# Editing a minibinder against bacterial 3-oxoacyl-ACP synthase

The target is a bacterial 3-oxoacyl-ACP synthase, or possibly one domain of it, and the binder is an 83-residue minibinder.

Target sequence: MTLPKFLLADNSNFPEDIFVLHTEFPRFVINLKDDEIEWFEDLTGEKEEDIATELADLMDKAGAFYDEEIKQYE

Starting design: SNRLRVEIELEVEFDKEEKEYEFYAKLTITDDKGEETVLRVYLDLPSYQRDVADADDEEYEEKYEEDYKEYQKLVEQLKEALQ

Co-folded model of the target and the binder:
Amino acid sequence: MTLPKFLLADNSNFPEDIFVLHTEFPRFVINLKDDEIEWFEDLTGEKEEDIATELADLMDKAGAFYDEEIKQYE
Amino acid sequence: SNRLRVEIELEVEFDKEEKEYEFYAKLTITDDKGEETVLRVYLDLPSYQRDVADADDEEYEEKYEEDYKEYQKLVEQLKEALQ
């Protein structure tokens, strides 16, 4: 049994907001409503540069994951 | 340190009238200022989507126990991933 790379999440205090959790490096949660990201990584030094290189692609993948997930509720 | 602190628990919500249950991971995220955010993370196992409305009590309990074991394994993997 393998943990998915992306998981959907919500926050009951903000019921219109959609969150996607990324479970491998760089680990983060993104709020798709406003594209705000919270990192589970230490962003200092050399890691910051590695994360910046991957960020745009990962944001696109998180959005694509959500779009695919909501198809099951059509 | 900019590192978020994460606590993770397996949670279940029951709807006894509909003979349904839903498992999720409850993430409690604490930032460097001590502010907490609580998220429900959906684990999306096939058994989570199982319709048990027609199950008798024994079938219902067996499906619940099977699902619990599978979701527990996923929660442990999530803990490892986000520690």
């Amino acid at each position: 049994m393998t943990l998915p790379k992306f998981l959907l999440a919500d926050n009951s205090n903000f019921p219109e907001d959609i969150f996607v959790l990324h479970t491998e490096f760089p680990r983060f949660v993104i709020n798709l409503k406003d594209d705000e990201i919270e990192w589970f990584e230490d962003l200092t030094g050399e890691k910051e540069e590695d994360i910046a290189t991957e960020l745009a692609d990962l944001m696109d993948k998180a959005g694509a994951f959500y779009d695919e997930e909501i198809k099951q509720y059509e | 340190s900019n590192r978020l602190r994460v606590e993770i628990e397996l949670e279940v919500e029951f709807d006894k009238e509909e003979k349904e249950y839903e498992f999720y991971a409850k993430l409690t995220i604490t930032d460097d200022k001590g502010e907490e955010t609580v998220l429900r993370v959906y684990l999306d196992l096939p058994s989570y989507q199982r319709d048990v409305a027609d199950a008798d009590d024994e079938e219902y309990e067996e499906k619940y126990e099977e699902d619990y074991k599978e979701y527990q394994k996923l929660v442990e993997q999530l803990k490892e991933a986000l520690q």

All structures and binding changes here are computed predictions, unconfirmed by measurement.

The binder lays its third strand along a target strand, with binder R40 and Y42 making backbone hydrogen bonds to target D10 and L8. Between them, binder V41 rests against target L7, A9 and L21. The binder's second helix covers target M1 and L3 and reaches target R27, while binder L4, V6, I29 and L82 surround target F40.

Each step edits the template, meaning the best design so far. Edited positions always belong to the binder.

## Step 1: R3→K, L45→P, Q83→N

These are all loop positions. R3 grazes target F40, L45 contacts target M1, and Q83 brushes target R27. Together, the edits are predicted to leave binding about as it is, so the template stays.

P45 only skims target E69, but binder P46 now meets target E69 and Y73, and binder Y71 reaches target M1. These gains may offset the lost leucine contact.

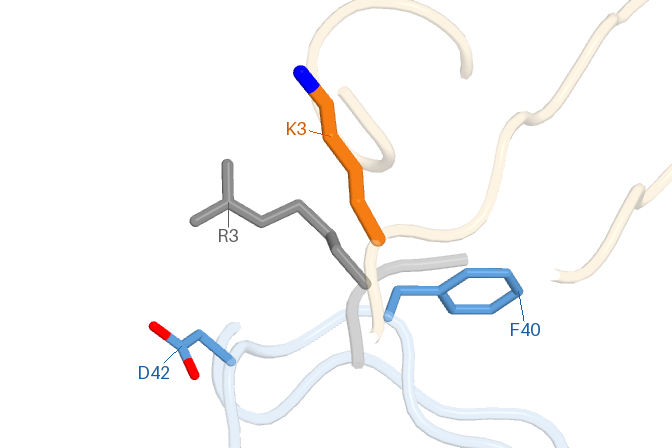
R3→K, with the old side chain in gray, the new one in orange, and target F40 and D42 in blue. Each close-up shows one of several predicted models, with close polar atoms joined by dashes; the text counts only contacts that most of the models share.

## Step 2: R3→K, R40→N, K73→S

R3 lies at the edge of target F40, R40 forms a salt bridge with target D10, and helical K73 has no stable contact. The mutant is expected to bind much as the template does and is not kept.

N40 retains the backbone pairing and hydrogen-bonds to target D10 and S12, which may compensate for the salt bridge. K3 contacts target E41 but approaches the like charge of target R27.

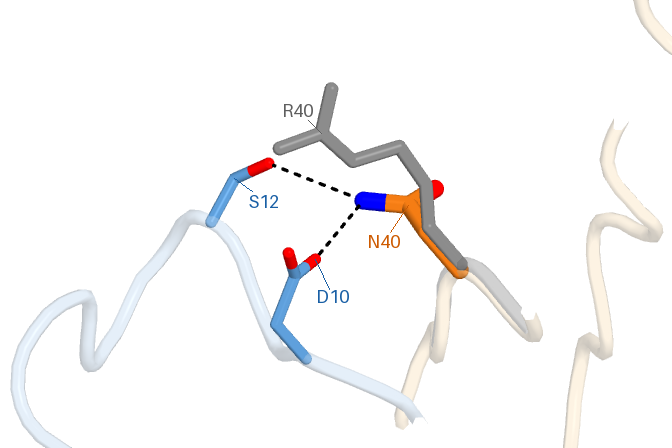
R40→N beside target D10 and S12.

## Step 3: R40→M, L43→F, L78→Q

R40 pairs with target D10, loop residue L43 grazes target L7, and helical L78 leans on target L3. Introduce these edits and you get a large decline in predicted binding.

The variant cannot be placed reliably, so contacts offer no explanation. A polar glutamine may suit the hydrophobic surface at target L3 poorly.

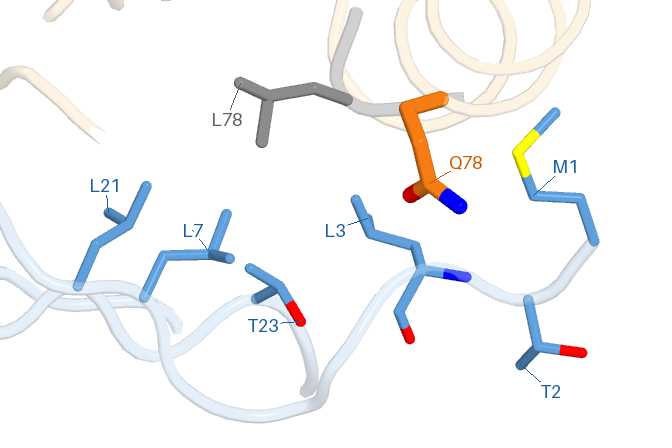
L78→Q, laid onto the template's pose, with target M1, L3, L7 and L21.

## Step 4: L4→K, K73→V, Q77→F

Loop residue L4 touches target F40. In the second helix, K73 has no lasting partner, while Q77 hydrogen-bonds to the backbone of target M1 and L3. This variant is predicted to bind more tightly and becomes the template.

K4 forms a salt bridge with target E38, V73 meets target M1, and F77 spreads across target M1, T2 and L3. Binder L43 also gains target M1, and binder L45 now lies against target L8, I70 and Y73. Hydrophobic cover for the target's N-terminus plausibly helps, though no edit can be credited alone.

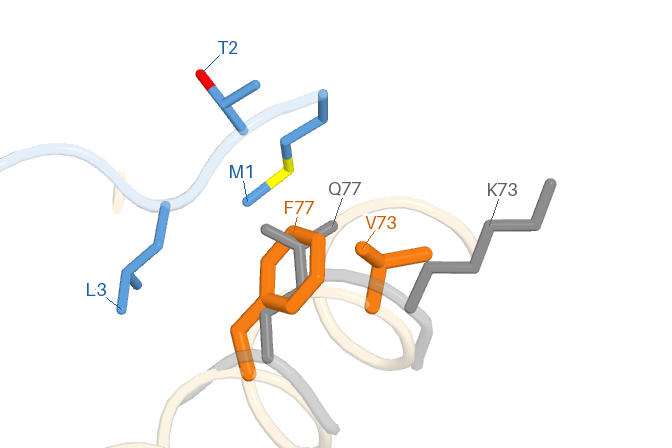
Q77→F and K73→V with target M1, T2 and L3.

## Step 5: R40→G, L74→Y, L82→G

R40 bridges to target D10, while in the second helix L74 touches target M1 and L82 touches target R27 and F40. These edits greatly weaken predicted binding.

No dependable pose emerges. Glycine removes side-chain contacts and adds flexibility, so both the strand and the helix end may suffer.

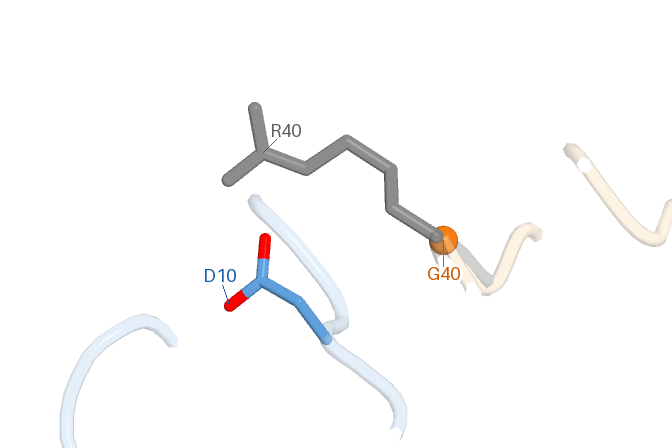
R40→G next to target D10.

## Step 6: R40→N, L45→P, Y48→A

R40 pairs with target D10, L45 contacts target L8, I70 and Y73, and Y48 in the first helix also meets target Y73. The mutant is expected to bind about as well as the template, which stays.

N40 keeps the backbone bond, P45 contacts target L8, E69 and Y73, and A48 still reaches target Y73. Smaller residues apparently suffice when these contacts survive.

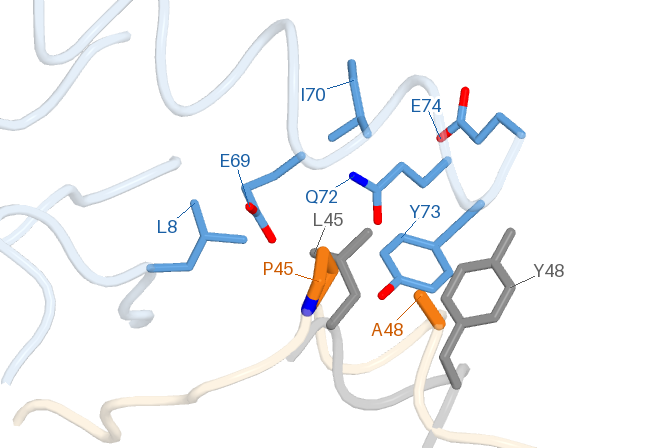
L45→P and Y48→A with target L8, E69, I70 and Y73.

## Step 7: L43→I, L74→I, F77→Y

L43, L74 and F77 all touch target M1, and F77 extends over target T2 and L3. Make these edits and predicted binding declines.

I74 holds on to target M1, but I43 moves to target L7 and Y77 retains only target L3. Binder L45 also loses its contacts. Even conservative changes in shape and polarity seem able to loosen this cluster.

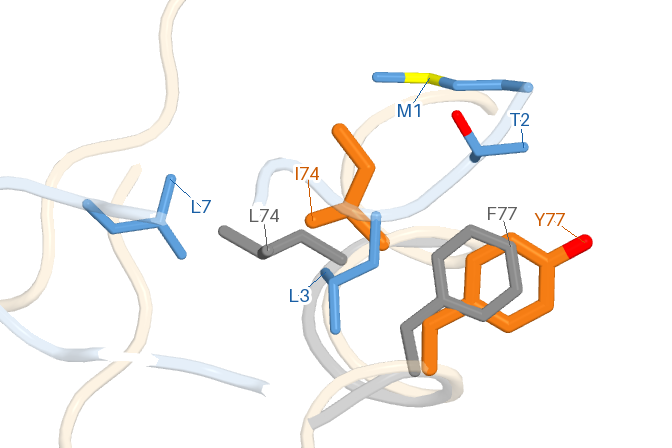
F77→Y and L74→I with target M1, T2, L3 and L7.

## Step 8: V41→Y, L45→I, V73→W

V41 sits against target L7 and L21, L45 against target L8, I70 and Y73, and V73 against target M1. This variant is modelled to bind far less tightly than the template.

Its placement is too uncertain to read contacts from. One possibility is that tyrosine overfills the space beside the paired strands.

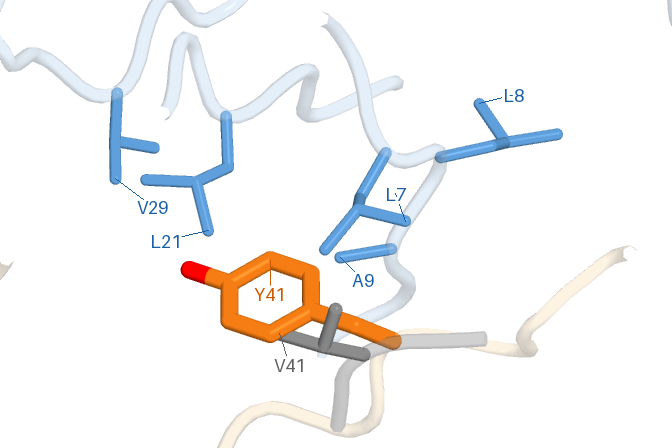
V41→Y among target L7, A9, L21 and V29.

## Step 9: L45→D, L74→I, L82→V

L45 contacts target L8, I70 and Y73, L74 meets target M1, and L82 meets target R27 and F40. The combination sharply weakens predicted binding.

D45 only skims target Q72 and Y73, I74 grazes target L3, and V82 keeps just target F40. Placing a charge on a largely hydrophobic patch probably compounds the poorer helix packing.

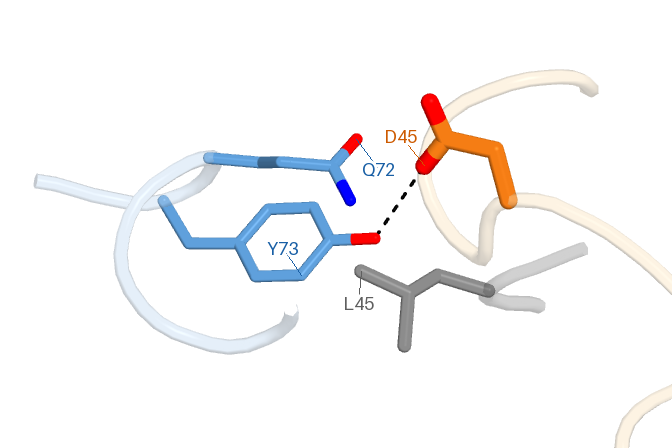
L45→D with target Q72 and Y73, the old binder laid onto the new pose.

## Step 10: R40→N, L45→R, L74→W

R40 engages target D10, L45 fills the patch by target L8 and Y73, and L74 touches target M1. The mutant is expected to bind less strongly than the template.

N40 hydrogen-bonds to target D10 and S12, and W74 covers target M1 and L3, but R45 merely brushes target M1. Since N40 is tolerated in steps 2 and 6, the other edits are likelier causes.

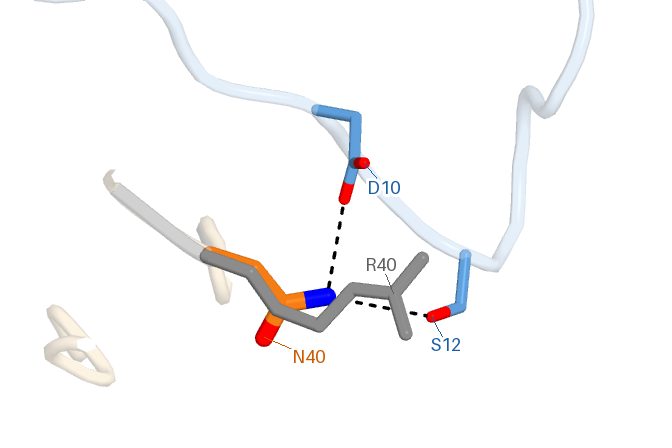
R40→N with target D10 and S12.

## Step 11: S1→N, L43→I, L82→P

S1 grazes target D42, L43 contacts target M1, and L82 rests on target R27 and F40. Introduce these edits and you get a steep fall in predicted binding.

N1 has no stable partner, I43 skims target L3 and L7, and P82 shifts to target E41 and D42. Binder L74 and F77 both lose target M1. Proline, lacking a backbone hydrogen-bond donor, may distort the helix end.

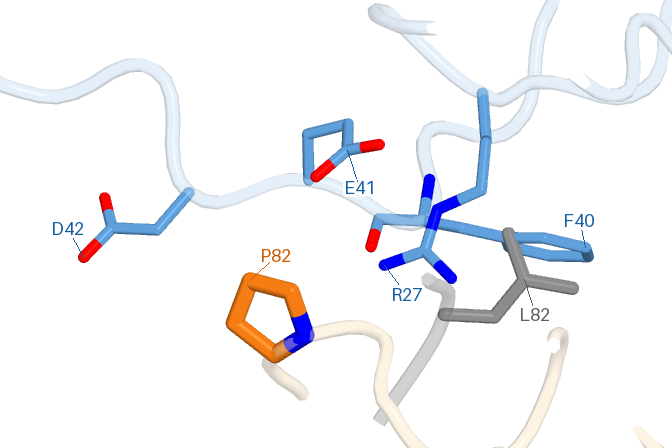
L82→P with target R27, F40, E41 and D42, the old binder laid onto the new pose.

## Step 12: L27→F, V41→S, Y42→K

L27 in the second strand brushes target L21, and V41 contacts target L7 and L21. Y42 hydrogen-bonds to target L8 and D10. This variant is predicted to bind much less tightly than the template.

F27 reaches target L21 and S41 bonds to the backbone of target L8, but K42 holds no steady contact and binder R40 loses its salt bridge. The central strand appears to lose much of its grip.

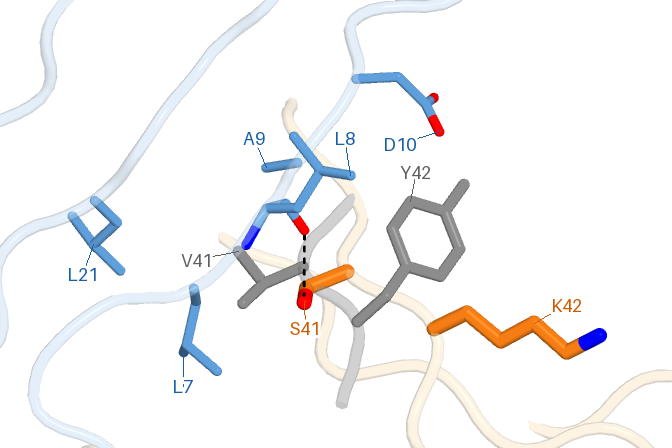
V41→S and Y42→K with target L7, L8, A9, D10 and L21.

## Step 13: R40→W, L45→F, E70→I

R40 bridges to target D10, L45 lies against target L8, I70 and Y73, and helical E70 grazes target M1. These edits weaken predicted binding severely.

The binder shifts. I70 gains target M1, but W40 keeps only the backbone bond and F45 finds no lasting partner. The bulky rings may not fit the original arrangement.

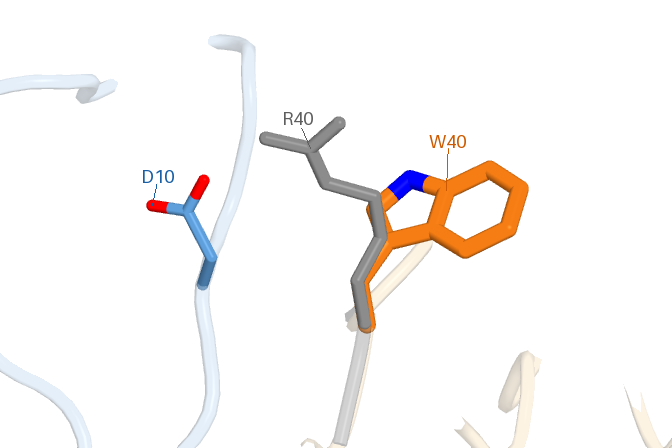
R40→W beside target D10.

## Step 14: E70→Q, L74→Y, A81→G

Along the second helix, E70 skims target M1, L74 presses against it, and the A81 backbone hydrogen-bonds to target R27. The mutant is expected to bind far more weakly than the template.

Q70 disengages, Y74 reaches target M1, L3 and P4, and G81 keeps its bond. Meanwhile binder L43 loses target M1 and binder L45 loses target L8. Tyrosine may displace its neighbours, and glycine may destabilize the helix.

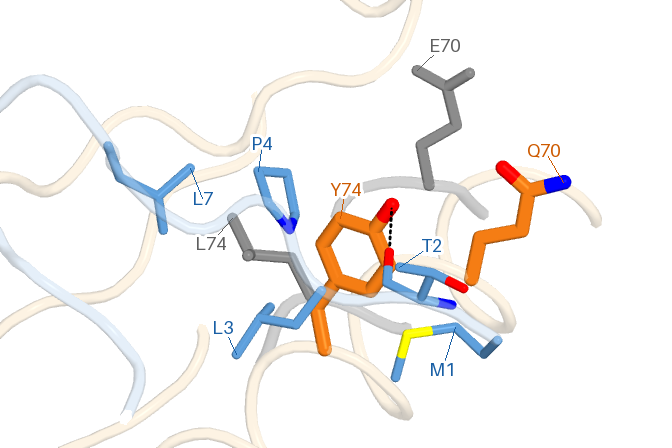
L74→Y and E70→Q with target M1, L3 and P4.

## Step 15: R40→K, V41→L, D44→E

R40 pairs with target D10, V41 meets target L7 and L21, and loop residue D44 brushes target Y73. Make these edits and predicted binding drops sharply.

K40 lacks the salt bridge, L41 trades target L7 for A9, and E44 approaches the negative charge of target E69. Binder Y42 loses its hydrogen bond to target D10. Each edit preserves chemical class, so side-chain geometry probably matters here.

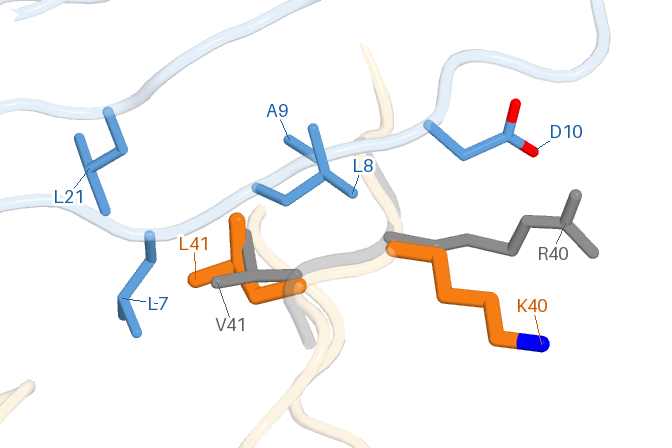
V41→L and R40→K with target L7, A9, D10 and L21.

## Step 16: L45→F, F77→Y, A81→E

L45 contacts target L8, I70 and Y73, F77 covers target M1 through L3, and A81 bonds to target R27. This variant is computed to bind less tightly than the template.

E81 adds a salt bridge with target R27, but F45 only grazes target E69, and Y77 loses target M1, as in step 7. The new charge pair apparently cannot repay the lost packing.

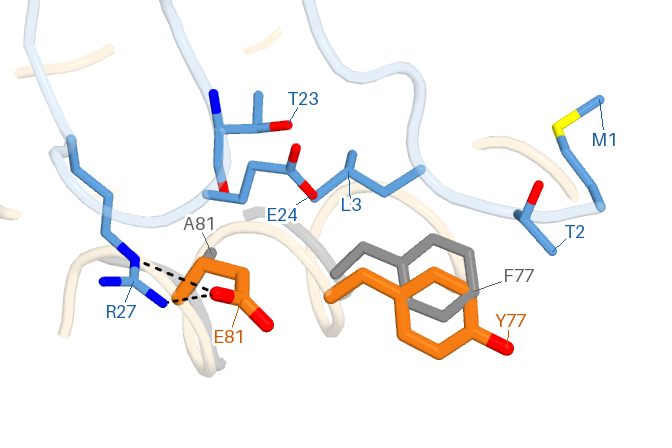
F77→Y and A81→E with target M1, T2, L3 and R27.

## Step 17: Y42→I, L43→T, L78→R

Y42 lies along target L8, A9 and D10, L43 touches target M1, and L78 sits by target L3. Together these edits greatly weaken predicted binding.

There is no trustworthy pose to explain why. As in step 3, a polar replacement for L78 may disrupt hydrophobic packing, though the other edits could matter as much.

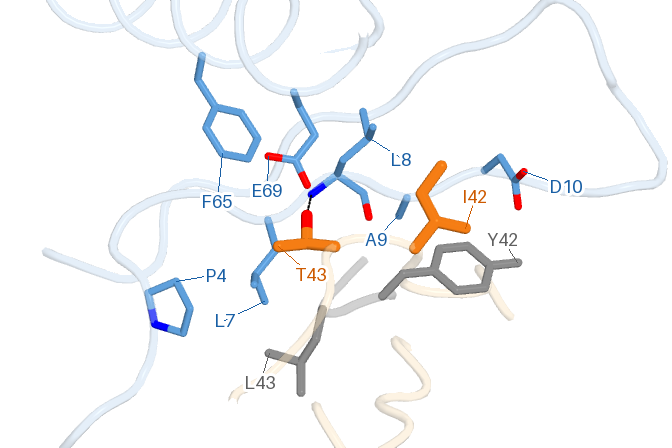
Y42→I and L43→T with target L7, L8, A9 and D10.

## Step 18: K4→L, I29→M, V52→L

K4 forms a salt bridge with target E38, I29 in the second strand touches target F40, and loop residue V52 has no stable contact. The mutant is expected to bind more strongly than the template and replaces it.

The restored L4 contacts target E38, W39 and F40 and makes a backbone hydrogen bond with target W39. M29 spans target V29 and F40, while L52 stays off the interface. Binder R3 also hydrogen-bonds to the backbone of target F40. Closer enclosure of that residue probably outweighs the lost salt bridge.

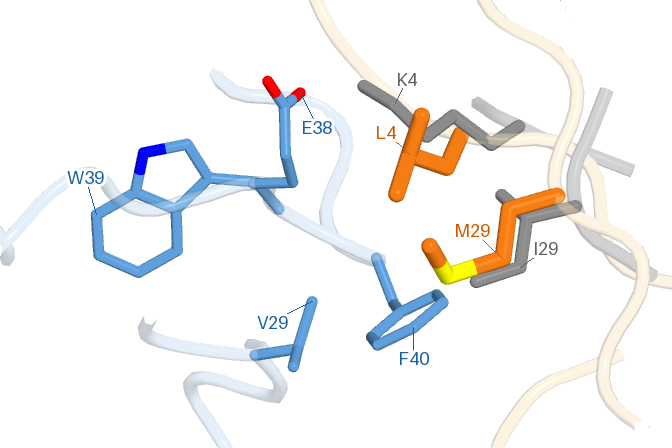
K4→L and I29→M with target V29, E38, W39 and F40.

## The resulting design

The step 18 variant is the overall best and is predicted to bind better than the start. It carries I29→M, V52→L, K73→V and Q77→F, with position 4 back to leucine.

Final design: SNRLRVEIELEVEFDKEEKEYEFYAKLTMTDDKGEETVLRVYLDLPSYQRDLADADDEEYEEKYEEDYKEYQVLVEFLKEALQ

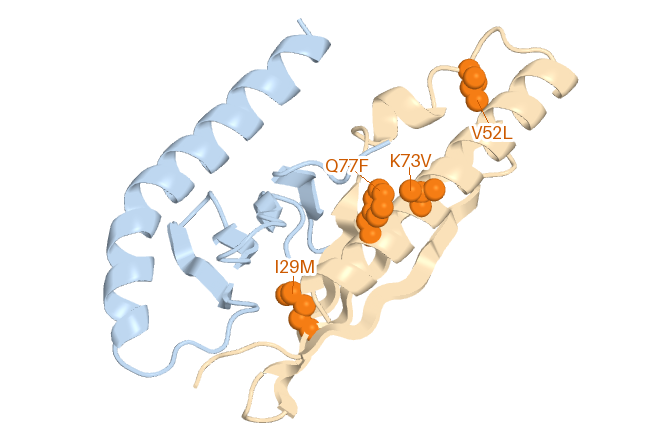
The final complex, with the target pale blue, the binder pale orange, and side chains that differ from the start as orange spheres.

## What this target wants from a binder

The predictions favor a paired strand flanked by hydrophobic clusters. Binder positions 40 and 42 supply backbone bonds to target D10 and L8. Position 40 tolerates arginine or asparagine, while a compact valine at 41 and tyrosine at 42 are favored.

Around target M1 and L3, the models favor binder leucines at 43, 74 and 78, valine at 73 and phenylalanine at 77. Around target F40, they favor nonpolar binder L4, V6, M29 and L82. Binder position 45 accepts leucine or proline near target L8 and Y73.

Predicted losses accompany charged or aromatic residues at binder position 45, polar ones at 78, tyrosine at 77, glycine or proline at the second helix's end, and every replacement tried at 41, 42, 43, 74 and 82. Because the edits come in groups, each of these preferences is an inference from combinations.